Mutating a minibinder against an FHA domain-containing protein

Target, an FHA domain-containing protein from Arvicolinae (possibly one domain of it): MERTLTVLQVSLYHSTPGQGAFAKVPLQLLHDTSRLLVGRGKDTHIQLQLPQLSRHHLSLEPYLEKGSTLLAFCLKVLSRKSCVWVNGLPLRYLEQVPLSTVNRISFSGIQMVVRREGGNSLEAFVCYFRFSSSPLIYRPQAQETDEWENVVKKETPPVCGEATHGLLGSPHGSSWTQTAVSSQAPEEEQK

Starting minibinder: QSWSAEEREWRRRMKQMFIRERQQMIREKERQLARVGGSNSEEARDLRMQLRNLYWMLRRLLEDQ

Structure prediction before any mutation:
């Protein structure tokens, strides 16, 4: 009985091409089922060379969905300062969301599209990385959540930068998105 | 837990705020879905997916309390 690996096809785009943001990203990555760290830190598995990223910015976390023979994945935000947009929903520090078969993820000027192709191994998965010269996400999905600040629609979700993650309840930086709560001065000391 | 008592309390307050915010987003998207009706439109499908994800997120936040 042969086992095939779950495949994550990961397409990456950064709005400022030529900055070398993806210089440390391999063409493929075989990983066990521990969490997969993404960030600017040298100890991450997907190291992105952008100074505004947190050292550990987000993780992709495999799990076994009840009743399924396929690995499922969730995305968890590890940055205290930035928000991550997943399929039109803003996520902030410690929030998690399940990933579908195709996922549109935006953070810090990066667009990341993750497509999952199932396999039957529960011990490892493989990522294949592609780098796009064109934007991957054309419609900003965050526009649907502007109920408290009348956030103006944007073509891509704004990066909830570090200035927007102050202590909960100081929502200036990311005036650009929901408010308040998620975006605050970087009261967050980085972890 | 390896966190200080102050850190644990701060995380608890943050999670409470996130819970309220996600509940508010759920209510808004439920209203949007009701306006679209039970159709098979692309808009309705997107709203249903987003709502499933929001319920999942809320459940995970509540389990961590």

All structures and all changes in binding described here were predicted by computation, and none was checked by measurement.

The first variant carried R22→L in the binder's first helix and ranked worse than the starting design, which was kept. Neither could be placed reliably on the target, so no contact explained the cost of trading this charged side chain for a hydrophobic one.

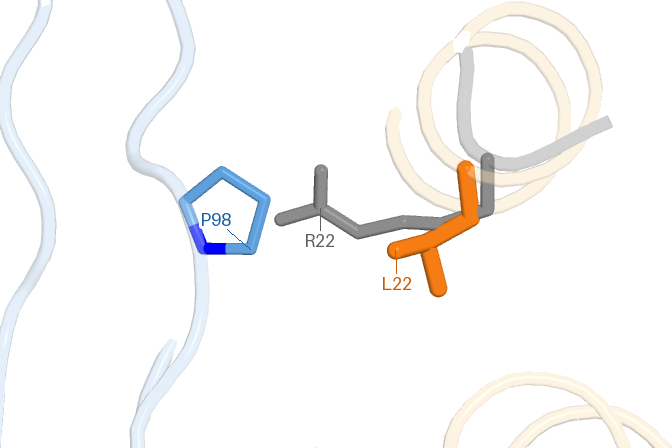
Binder mutation R22→L with target P98, showing the old side chain in gray, the new one in orange and the target in blue. Only one of the repeated predictions is pictured each time, with dashes for its possible hydrogen bonds; the text goes by what most predictions agree on, which may be fewer bonds.

With M57→I, in the binder's second helix, the modelled interface improved. A defined binding pose emerged, with I57 resting against target L91 and V97. The compact, less flexible isoleucine probably fitted this hydrophobic patch better than methionine. This became the best design so far.

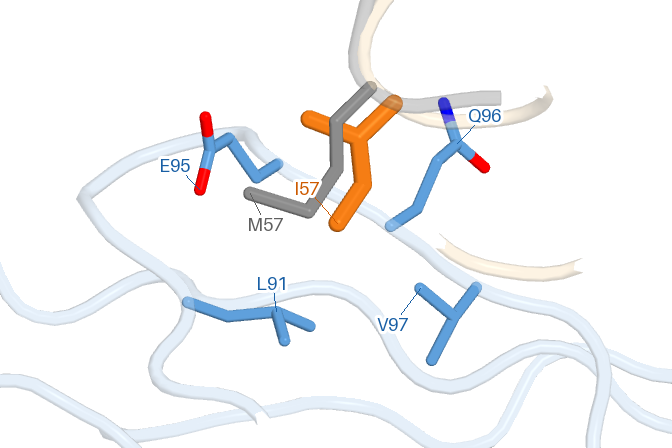
Binder mutation M57→I with target L91, E95, Q96 and V97.

R11→T, in the first helix, left the ranking essentially unchanged and was not adopted. The pose moved, but neither side chain held a lasting contact with the target, which may be why losing the charge mattered little.

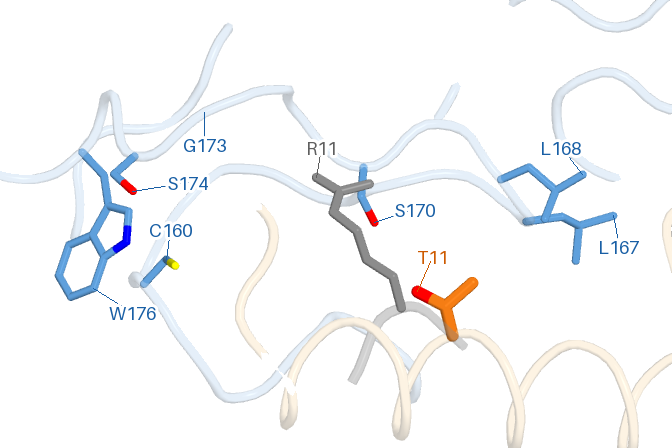
Binder mutation R11→T with target residues including C160, L167, L168 and W176.

Pairing W3→M in a binder loop with N53→I in the second helix brought a large predicted loss. Binder W3 had made no persistent contact, while N53 had lain against target V97, and the variant had no dependable pose. Position 53 was the likelier cause, although the pair could not establish that. Both mutations were dropped.

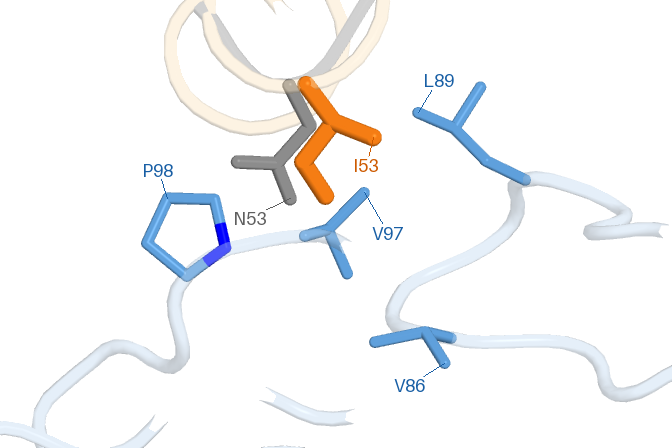
Binder mutation N53→I with target V86, L89, V97 and P98.

The next variant combined R22→Q in the first helix with M49→Q in the second, and ranked far worse. Binder R22 had formed a salt bridge with target E95 and a hydrogen bond to the backbone of target P90, despite the nearby positive charge of target R92. Binder M49 had leaned on target N87. With the glutamines, the binder could no longer be placed reliably. Neutral glutamine cannot preserve a salt bridge, but either mutation could have been responsible, and neither was kept.

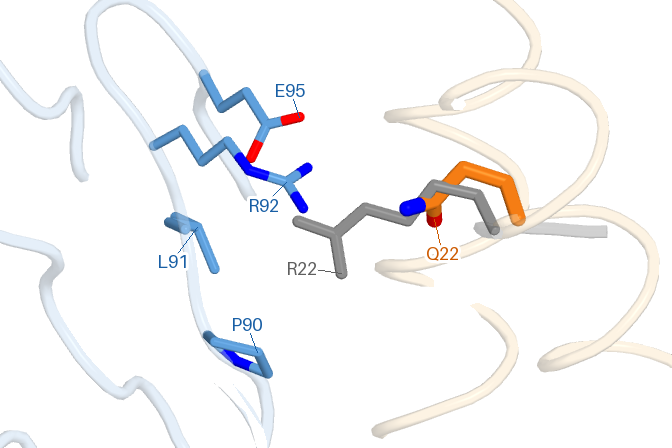
Binder mutation R22→Q with target P90, L91, R92 and E95.

With N53→V alone, the modelled interface deteriorated sharply, so asparagine stayed. Its contact with target V97 gave way to an uncertain pose. Added hydrophobicity was evidently not enough here. Valine, like the isoleucine tried earlier, branches right beside the backbone, and that shape may fit poorly at this spot.

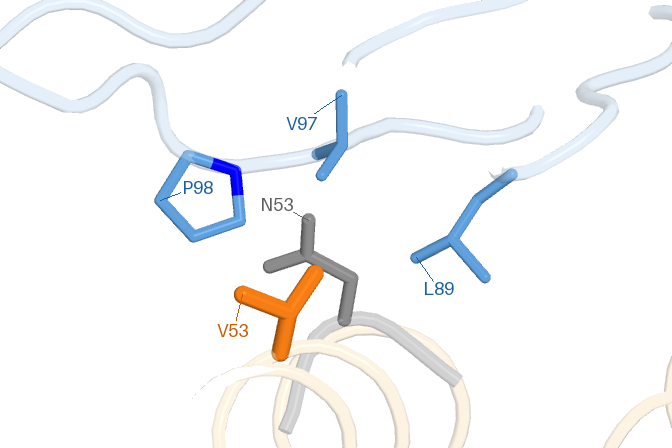
Binder mutation N53→V with target L89, V97 and P98.

W56→S, in the second helix, produced a large predicted loss and was discarded. The tryptophan had covered target V97 and P98 and hydrogen-bonded to the backbone of target Q96. Serine is probably too small to supply that surface or reach that backbone, and the variant found no clear pose.

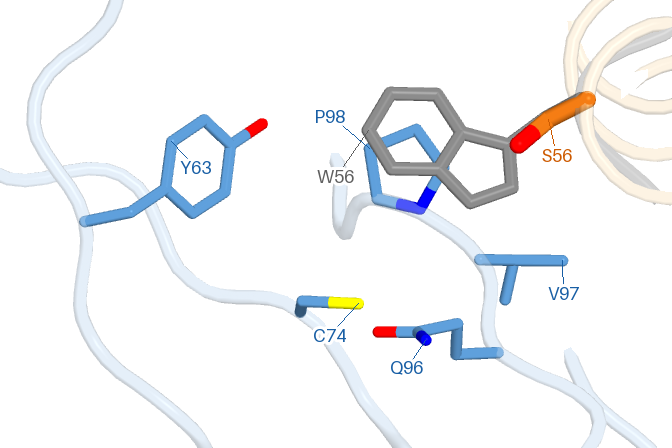
Binder mutation W56→S with target Y63, C74, Q96, V97 and P98.

W56→S together with R60→L, a turn further along the helix, also ranked far worse than the best design so far. Besides the tryptophan, this removed an arginine that had rested on target Q96, and the pose was again unresolved. W56→S had been enough to do that alone, so little could be learned about leucine except that it did not compensate. Neither was retained.

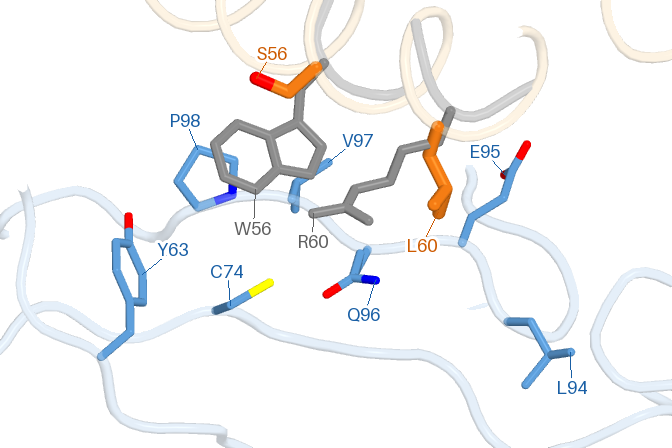
Binder mutations W56→S and R60→L with target residues including Y63, Q96, V97 and P98.

M49→I and R60→D, both in the second helix, gave a predicted gain and were carried forward. Binder M49 and R60 had packed against target N87 and Q96, respectively. In the shifted pose, I49 only grazed target N87 and S100, and D60 only brushed target Q96. These lighter contacts did not explain the gain, and neither mutation could be credited separately.

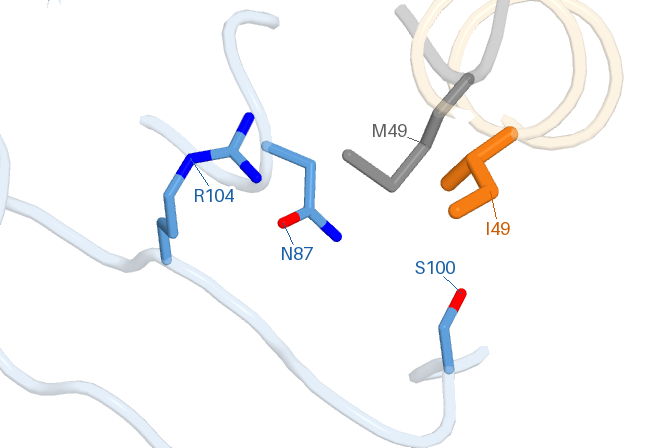
Binder mutation M49→I with target N87, S100 and R104.

M14→E, in the first helix, ranked better and joined the best design so far. The pose changed, but neither residue steadily touched the target, leaving no direct contact to account for the result. Glutamate may simply have suited a solvent-facing position better than methionine.

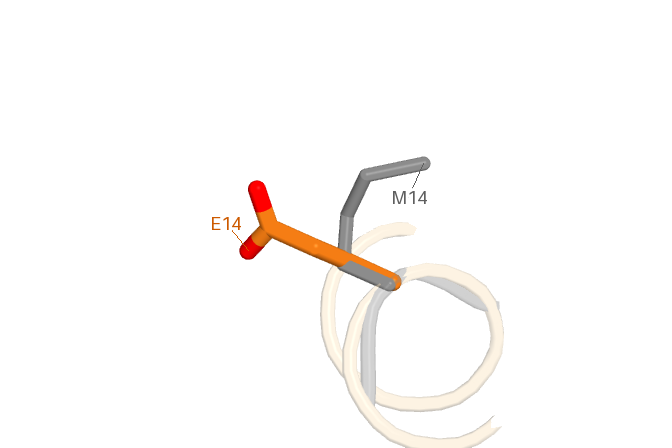
Binder mutation M14→E, with no target residue near enough to be drawn.

When M17→E and F18→R were made together in the first helix, the modelled interface improved, and both were kept. Position 17 had no stable contact before or after. Binder F18 had lain against target R92. R18 preserved that packing despite the like charges, and added a salt bridge to target E95 and a hydrogen bond to the backbone of target Y93. As the pose adjusted, binder W56 regained its hydrogen bond to the target Q96 backbone. The arginine's polar contacts offered a plausible explanation, though a contribution from E17 could not be excluded.

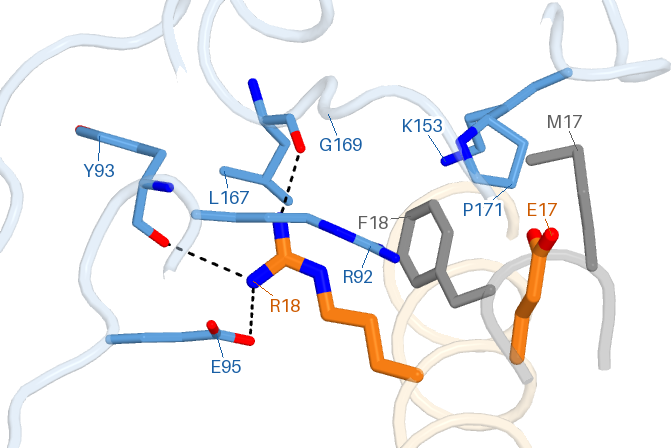
Binder mutations M17→E and F18→R with target residues including R92, Y93 and E95.

W10→H in the first helix with I57→N in the second led to a large predicted loss, and the pair was set aside. Binder W10 had packed against target E155, and I57 against target L91, E95 and V97. The variant had no trustworthy pose. Polar asparagine would be expected to suit that largely hydrophobic patch poorly, but the smaller ring at position 10 may also have mattered.

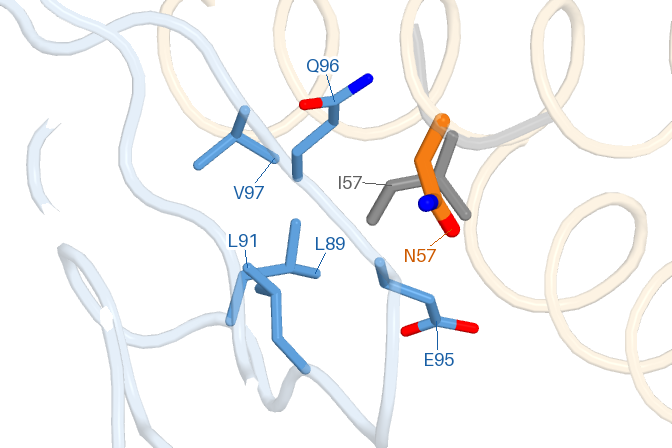
Binder mutation I57→N with target L89, L91, E95, Q96 and V97.

N53→M ranked better and was incorporated. Where asparagine had touched only target V97, methionine reached target V86, N87 and L89 as well. The pose shifted, bringing binder E21 against target W148, binder W56 against target Y63, and binder R52 into a salt bridge with target E65. In exchange, binder M25 left target P90, binder D46 lost its salt bridge to target R104, and W56 lost its hydrogen bond to the target Q96 backbone. A long, unbranched side chain apparently spread over this hydrophobic surface in a way valine and isoleucine could not, although those were tried in an earlier design.

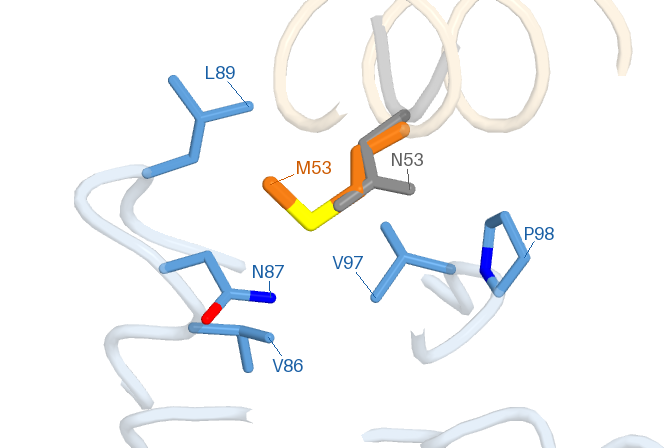
Binder mutation N53→M with target V86, N87, L89, V97 and P98.

After R18→Y, the modelled interface deteriorated greatly, and arginine was retained. By then binder R18 was packing against target R92 and forming a salt bridge with target E155. Tyrosine lay against target R92 and E95 but offered no charge pairing. In the altered pose, binder E21 and M25 both left target W148, and binder W56 left target C74. A new salt bridge from binder D46 to target R139 did not make up the difference. This suggested that a positive charge at position 18 helped hold the first helix in place.

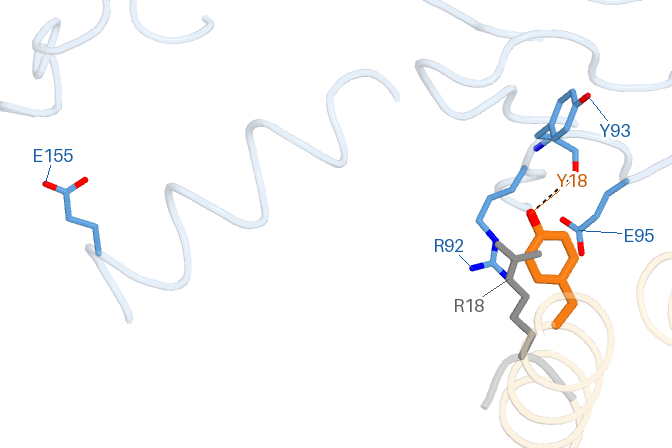
Binder mutation R18→Y with target R92, Y93, E95 and E155.

M53→Y resulted in a predicted loss, so methionine remained. Tyrosine kept the packing against target V86, N87, L89 and V97, and added hydrogen bonds to target N87 and the target P98 backbone. The binder moved, gaining salt bridges from its R18 and D46 to target E95 and R104, respectively. However, binder R52 lost hold of target E65 and P98, and binder E21 came away from target W148. The rigid ring may have displaced the binder enough to outweigh the added bonds.

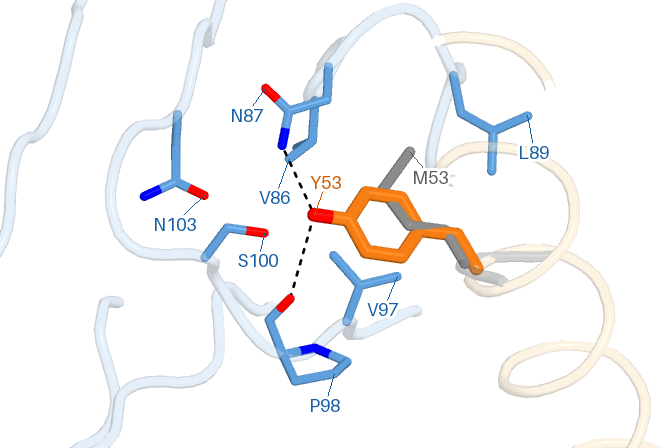
Binder mutation M53→Y with target residues including V86, N87, L89, V97 and P98.

The best design overall carried M14→E, M17→E, F18→R, M49→I, N53→M, M57→I and R60→D. It ranked far better than the starting design, and its interface was predicted with confidence.

Final minibinder: QSWSAEEREWRRREKQERIRERQQMIREKERQLARVGGSNSEEARDLRIQLRMLYWILRDLLEDQ

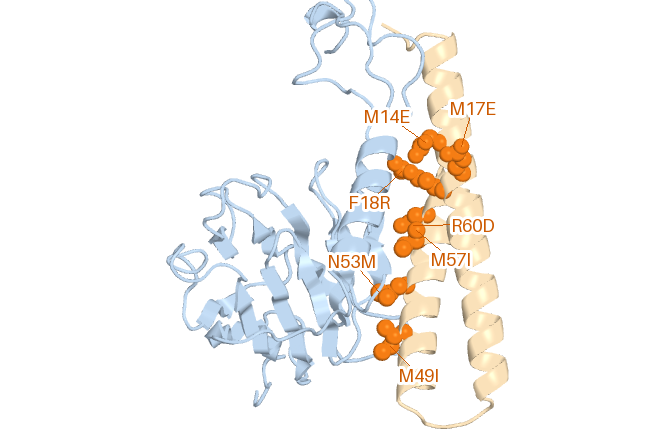
The final complex, with the target in pale blue, the binder in pale orange and the side chains that differ from the start as orange spheres.

Against this target, the predictions favored a hydrophobic face on the binder's second helix, laid over the target strands around V97. That face called for flexible methionine at 53 to reach target V86 and L89, compact isoleucine at 57 against target L91, and broad tryptophan at 56 across target Y63, C74 and Q96 to P98. Around it, binder L54 met target L89, binder I49 and Q50 engaged target N87, and binder R52 paired with target E65, though none of these was tested alone.

On the first helix, the predictions favored long, charged side chains. Arginines at 18 and 22 paired with target E155 and E95, respectively, and R22 also bonded to the target P90 backbone. Binder E21 paired with target R92 and joined M25 against target W148, while binder W10 covered target E155 and P157, although the separate contributions of those residues remained unknown.

The predictions disfavored valine or tyrosine at binder position 53, serine at 56, tyrosine at 18 and leucine at 22. Isoleucine at 53, glutamine at 22 and asparagine at 57 were also suspect, but appeared only in paired mutations. Extra hydrogen bonds at one position did not ensure a predicted gain when contacts elsewhere were lost.